Design review of a minibinder against an SLT domain protein

A leucine on the target's surface, reached by both helices of the starting binder, marked the centre of this site. The target was a transglycosylase SLT domain-containing protein from Oceanospirillaceae, and the binder was a 63-residue minibinder. All structures and binding effects described here were inferred by computation, and none was measured.

Target sequence: MSVSVQQIALSLRTTIEAALTRFNLPDSEAAVRLLLMIAAHESGGFMYCRQKGGPALGLFQMEPATYEFCRDYLARTGRFMAVPMNYPASRLVTDLILAAGMARVYLYTIPEPLPDADDLQGLAEYAKKYWNTEAGAATAEQYLKAFKQHVWGDEHESD

Starting binder sequence: SEEEEIEETIEEITLYALARANSITIEEAEKKGMSHSEIVKRFVELFYEIQSELLEELEEALQ

Here is the predicted structure of the unmutated complex.
Amino acid sequence: MSVSVQQIALSLRTTIEAALTRFNLPDSEAAVRLLLMIAAHESGGFMYCRQKGGPALGLFQMEPATYEFCRDYLARTGRFMAVPMNYPASRLVTDLILAAGMARVYLYTIPEPLPDADDLQGLAEYAKKYWNTEAGAATAEQYLKAFKQHVWGDEHESD
Amino acid sequence: SEEEEIEETIEEITLYALARANSITIEEAEKKGMSHSEIVKRFVELFYEIQSELLEELEEALQ
Repeated sequence: MSVSVQQIALSLRTTIEAALTRFNLPDSEAAVRLLLMIAAHESGGFMYCRQKGGPALGLFQMEPATYEFCRDYLARTGRFMAVPMNYPASRLVTDLILAAGMARVYLYTIPEPLPDADDLQGLAEYAKKYWNTEAGAATAEQYLKAFKQHVWGDEHESD
Repeated sequence: SEEEEIEETIEEITLYALARANSITIEEAEKKGMSHSEIVKRFVELFYEIQSELLEELEEALQ
């Protein structure tokens, strides 16, 4: 089976929008672009990899501890009741709708507002600060590069 | 290893189902003009349907 990177990026955008709509999660272009940026970087350009030697799961590379934090948040607050909370973290590998939804839930728990959708540098810094965390090796520049390379593409920037 | 090959196949199936569901949904939307809500619903149905069918075939092949 052969699928181009651009086909995956367009399909993942649809997946993110579907998750936000289906789960009644806050939906904005900033959120969509941030999630695309995270997935593009974390999956190595949408290669859909498990973290080698580590616990992170799915296209967004969410750790099981982060997934459980989100489940506890939903249970404690009663927010976003359309999000299913009865699946194990391993479901994030194959259930891309759930994975996008839980990634959005996590971003919602962060008290700092999302940067503007057109502020790609700000979105990259946000991803580094809150998704990659202090222990991660990635830089904001790597998130930005992944987004420009795999989501926007040269044709988009040229046009 | 066999386990790594199976995991890679599961990932390939998932990405194929994603792309296939999106392609089918776009074709349908172009033919009959669908609302955003209709597009989302159709895409989600197709993704899970295509993925589950292929994963079931994989599981049967491994028995």

That leucine was target L96, and binder T14, L18 and F47 gathered around it. The binder's first helix also lay across target I8, S11, T14 and T15. Its second helix ran past target A18 and T21 to the stretch from T94 to I97. Each round tested a mutation against the baseline, meaning the best design up to that point.

Round 1 tried binder A19P, and with it predicted affinity fell sharply. The alanine had rested against target V3 from within the first helix, whereas the variant could not be placed reliably. Proline lacks the backbone hydrogen that a helix relies on, so it may have distorted this part of the binding face.

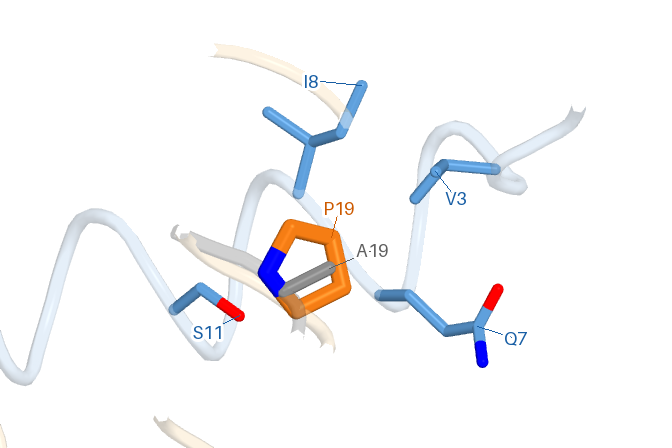
A19P laid onto the earlier pose near target V3, Q7, I8 and S11, with the old side chain gray, the new one orange and target residues blue. Throughout, dashed lines are the polar contacts of just the one model drawn; the description keeps to bonds found in a majority of the models.

In round 2, binder Y48F appeared highly detrimental to predicted binding. This second-helix tyrosine had hydrogen-bonded to target D95 and leaned on D95 and I97. Phenylalanine kept the ring but gave no dependable binding mode, which suggested that the hydroxyl and its bond to the aspartate were important.

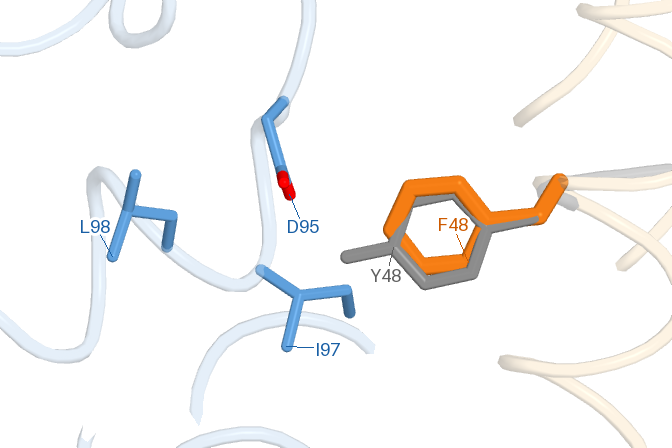
Y48F overlaid on the earlier pose beside target D95, I97 and L98.

According to the calculations, binder N22H appeared to boost binding in round 3, and it joined the baseline. The first-helix asparagine had touched target S11 and T14 and hydrogen-bonded to T14. Histidine kept these contacts, reached L10 and added a hydrogen bond to S11. A larger side chain that was still polar plausibly suited this hydroxyl-rich patch.

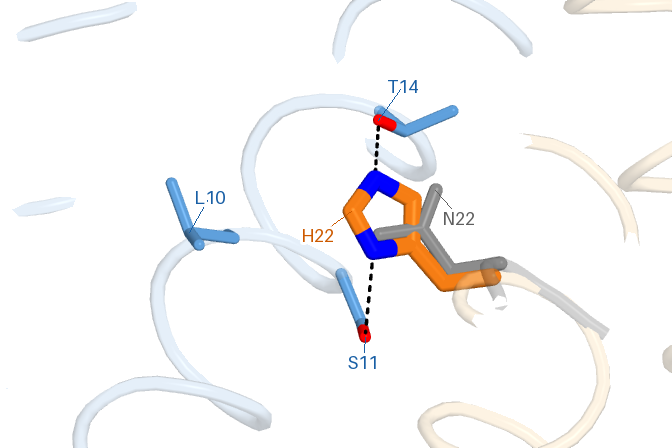
N22H with target L10, S11 and T14.

Round 4 set binder F43V against the baseline, and the variant was predicted to bind more weakly. The second-helix phenylalanine had covered target T14 and T15, while valine reached only T14. Binder L18 also lost target T15, and binder H22 lost its hydrogen bond to target T14. Gains elsewhere, including a hydrogen bond from binder H36 to target E17, apparently could not replace the ring's coverage.

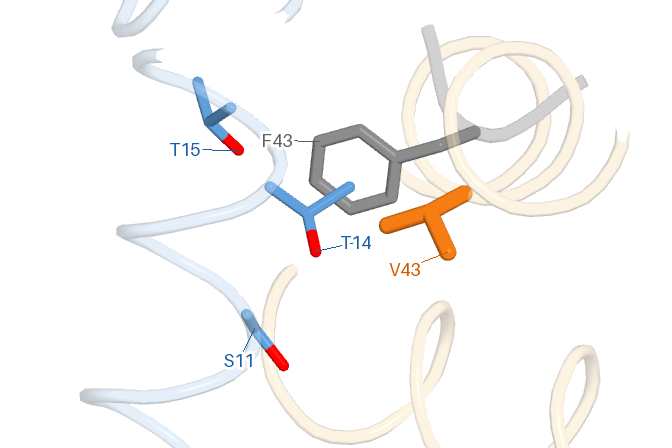
F43V with target S11, T14 and T15.

Binder H36Y, in round 5, probably impaired binding severely, as modelled. The histidine had sat against target E17 from the second helix, and with tyrosine no trustworthy arrangement of the complex emerged. The longer ring may have lacked room, but the contacts did not establish a cause.

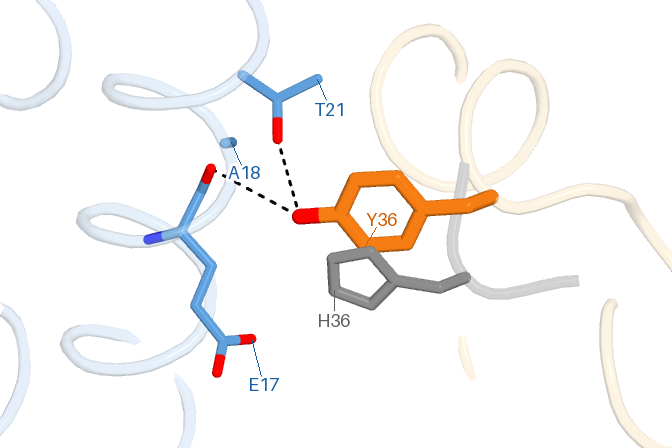
H36Y with target E17, A18 and T21.

When binder E7D was made in round 6, predicted affinity was preserved, and the baseline stood. Shortening this first-helix side chain broke its salt bridge to target R50, while binder E11 gained a hydrogen bond to the backbone of target C49. Either the bridge was worth little or the new bond offset its loss.

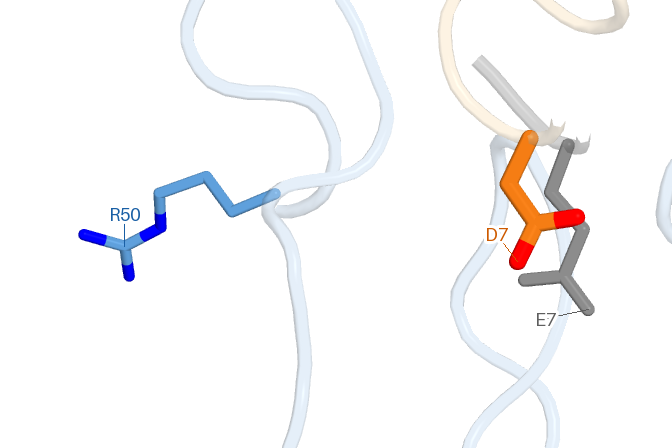
E7D with target R50.

With binder Y48K in round 7, affinity was expected to drop steeply. The tyrosine's contacts with target D95 and I97 gave way to an uncertain placement of the binder. Lysine could in principle pair with the aspartate, but a flexible charged chain seemed no substitute for a hydroxyl held on a rigid ring.

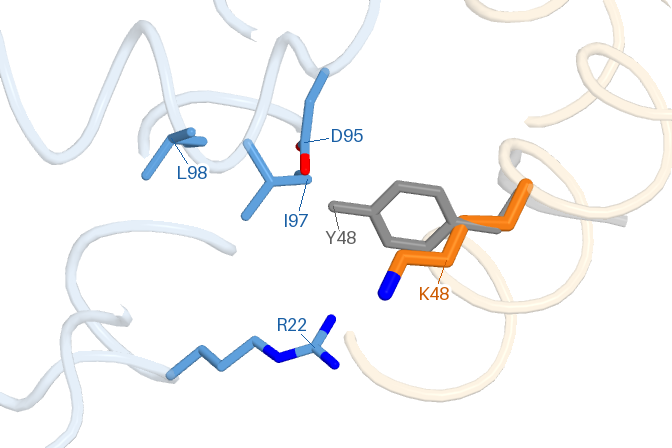
Y48K with target R22, D95, I97 and L98.

Binder Y48S, in round 8, looked very damaging to computed binding, and again the binder found no convincing position. Serine offered a hydroxyl, but was presumably too short to carry it to target D95 or to cover I97 as tyrosine had. Together, the substitutions here implied a need for both ring and hydroxyl.

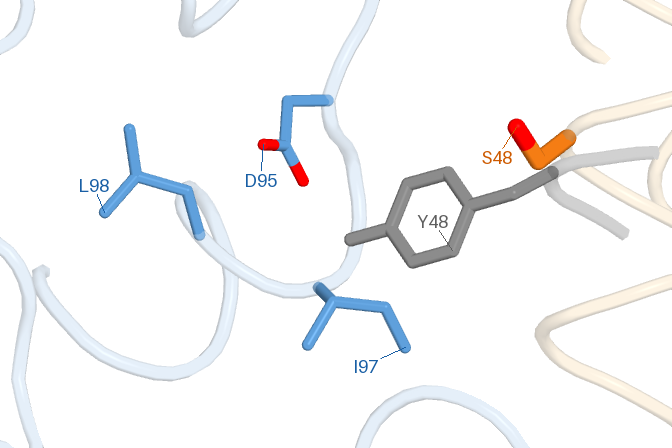
Y48S with target D95, I97 and L98.

By the modelling in round 9, binder F47I appeared to compromise binding badly. The second-helix phenylalanine had pressed on target L96, whereas isoleucine met I97 instead. Binder F43 gained target A18 and binder V44 gained target R22, without rescuing the design. Hydrophobic character alone seemed insufficient once this position left the central leucine.

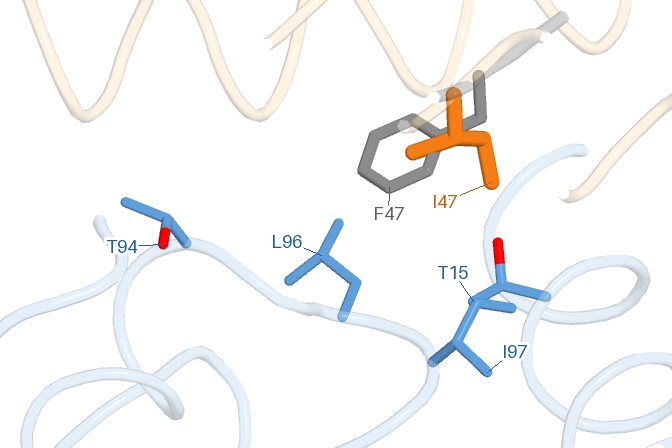
F47I with target T15, T94, L96 and I97.

Round 10 compared binder I26M with the baseline: the variant was predicted to bind more tightly, and it was carried forward. The first-helix isoleucine had made no lasting contact with the target, and methionine only grazed target T14. So faint a contact did not explain the gain.

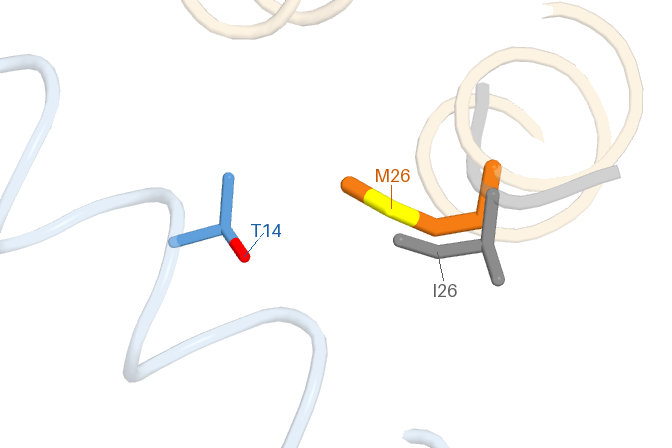
I26M with target T14.

In round 11, binder L15I probably made no difference to modelled binding, and it was not kept. The first-helix leucine had lain against target I8 and L59. Isoleucine held both and added C49, while binder E11 gained a hydrogen bond to the backbone of target R50. The position seemed to accept either aliphatic shape.

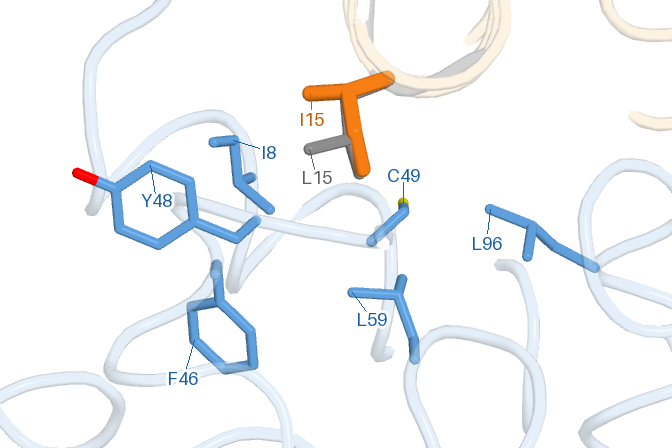
L15I with target I8, F46, Y48, C49, L59 and L96.

Once binder L18M was made in round 12, predicted affinity climbed substantially, and the variant became the baseline. The first-helix leucine had contacted target S11, L12, T15 and L96, and methionine exchanged T15 for I8. Its longer, unbranched chain may have fitted better among the nonpolar I8, L12 and L96.

The surrounding interface shifted too. Binder E8 formed a salt bridge with target R50, and binder V40 and F43 gained target T21 and A18, respectively. Binder L15 gave up target I8, and binder H22 stopped packing against target T14. Some of the benefit may therefore have come from a wider resettling of the helices.

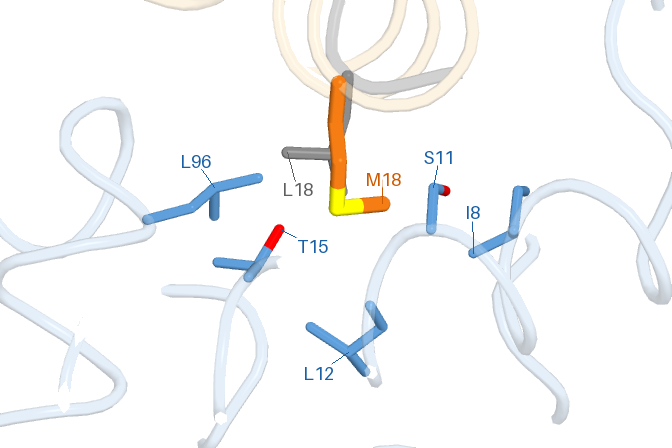
L18M with target I8, S11, L12, T15 and L96.

Given binder E7Q in round 13, affinity was expected to stay level, so the glutamate remained. By now it had no persistent target contact, while glutamine rested against target R50. As with the earlier aspartate, the choice of residue here seemed to matter little.

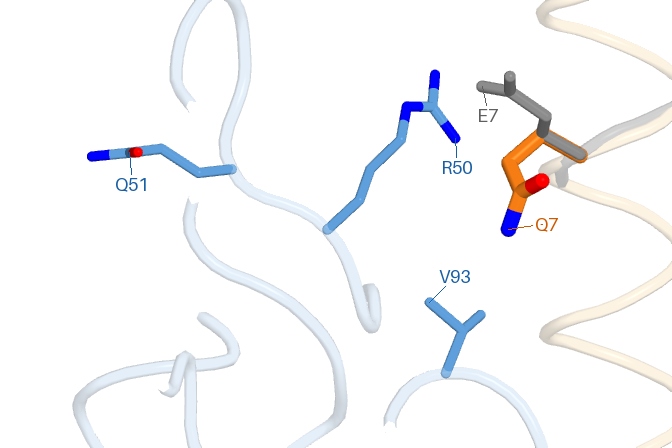
E7Q with target R50, Q51 and V93.

Binder V40H, in round 14, appeared inconsequential for predicted binding and was set aside. The second-helix valine had touched target A18 and T21. Histidine lay against E17 and A18 and hydrogen-bonded to T21, but binder H36 lost its own bond to that threonine and binder F43 lost target A18. The changes looked like an even trade.

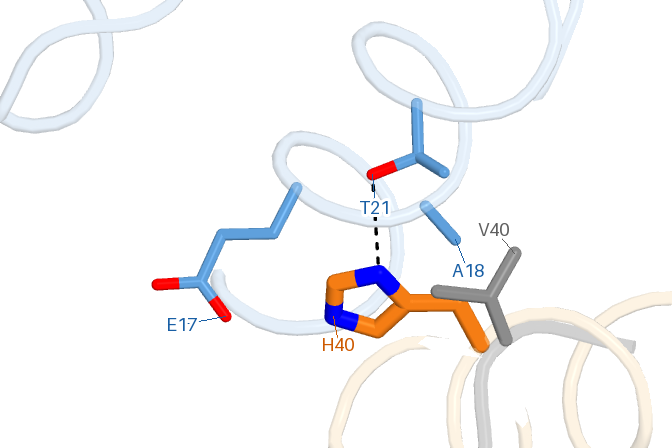
V40H with target E17, A18 and T21.

The calculations for round 15 indicated that binder Q51R weakened binding. The second-helix glutamine had hydrogen-bonded to the backbone of target T94. Arginine kept that bond and added packing there, but brought its positive charge close to target R91. Repulsion was the likeliest cost.

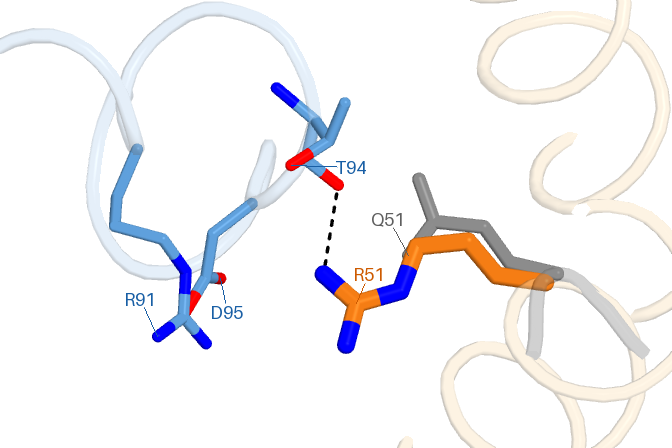
Q51R with target R91, T94 and D95.

In round 16, the binder A19V variant and the baseline were predicted to bind about equally, and alanine stayed. Valine kept target V3 and extended to Q7 and I8, while binder Y16 lost V3. This tolerance of modest bulk supported the idea that proline's trouble lay in the backbone.

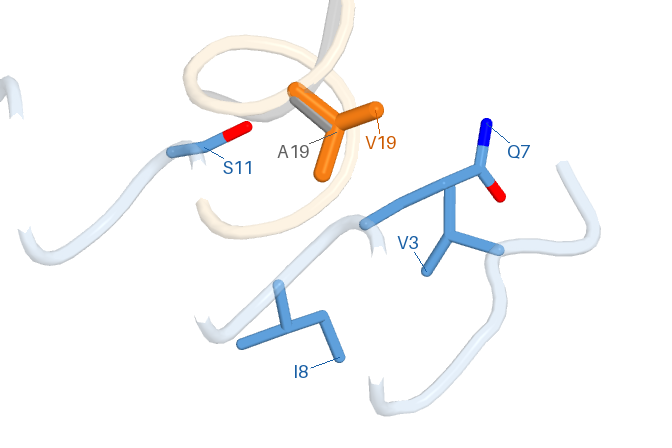
A19V with target V3, Q7, I8 and S11.

Binder F47H, in round 17, probably impaired binding, going by the prediction. Histidine still met target L96 as phenylalanine had, but binder H36 lost its hydrogen bond to target T21 and binder F43 lost target A18. Binder H22 regained packing against target T14. A smaller, polar ring was plausibly a poorer partner for the leucine, though less harmful than isoleucine, which had lost the contact.

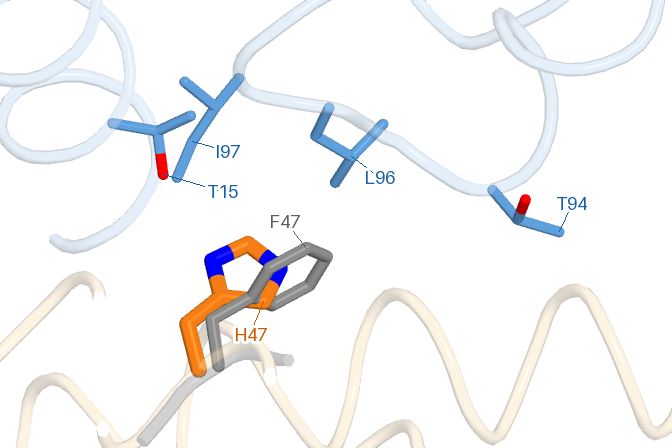
F47H with target T15, T94, L96 and I97.

Where binder Q51L was made, in round 18, computed affinity held steady and the baseline was unchanged. Leucine replaced the hydrogen bond to the backbone of target T94 with packing against that residue. Among other shifts, binder F47 gained target I97 and binder E8 lost its salt bridge to target R50. The backbone bond thus seemed replaceable.

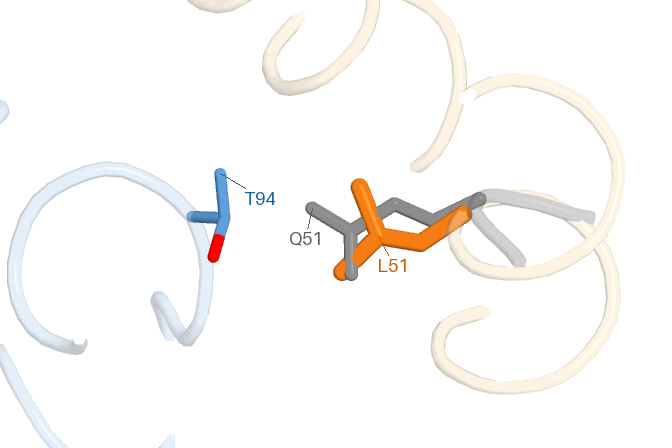
Q51L with target T94.

The best design overall was L18M+N22H+I26M. It was predicted to bind far better than the starting binder, and its interface was modelled with confidence.

Final binder sequence: SEEEEIEETIEEITLYAMARAHSITMEEAEKKGMSHSEIVKRFVELFYEIQSELLEELEEALQ

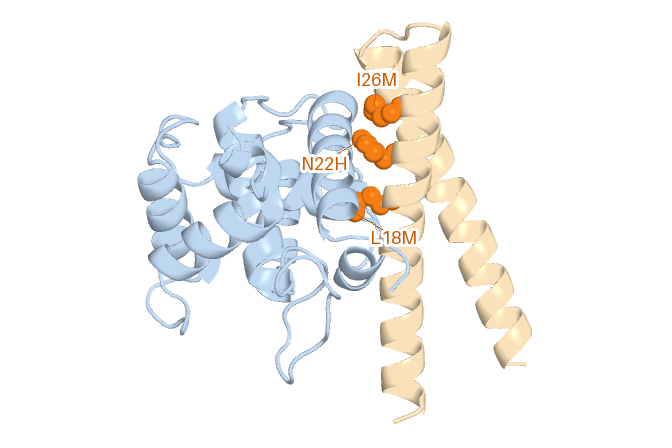
The whole final complex, with the target pale blue, the binder pale orange and the side chains of L18M+N22H+I26M as orange spheres.

The predictions favored a binder that enclosed target L96 with well-fitted nonpolar side chains: methionine at binder position 18, which gave the largest gain, and phenylalanine at 47. Around that core, they favored tyrosine at binder 48 for target D95 and I97, phenylalanine at binder 43 over target T14 and T15, and histidine at binder 22 beside target S11 and T14. Methionine at binder 26 also helped, for unclear reasons.

Binder positions 7, 15, 19, 40 and 51 each accepted some substitution without predicted benefit, even when new contacts appeared. The predictions argued against proline at binder 19, tyrosine at 36, a small side chain at 43, a branched or polar one at 47, loss of either ring or hydroxyl at 48, and a positive charge at 51 close to target R91.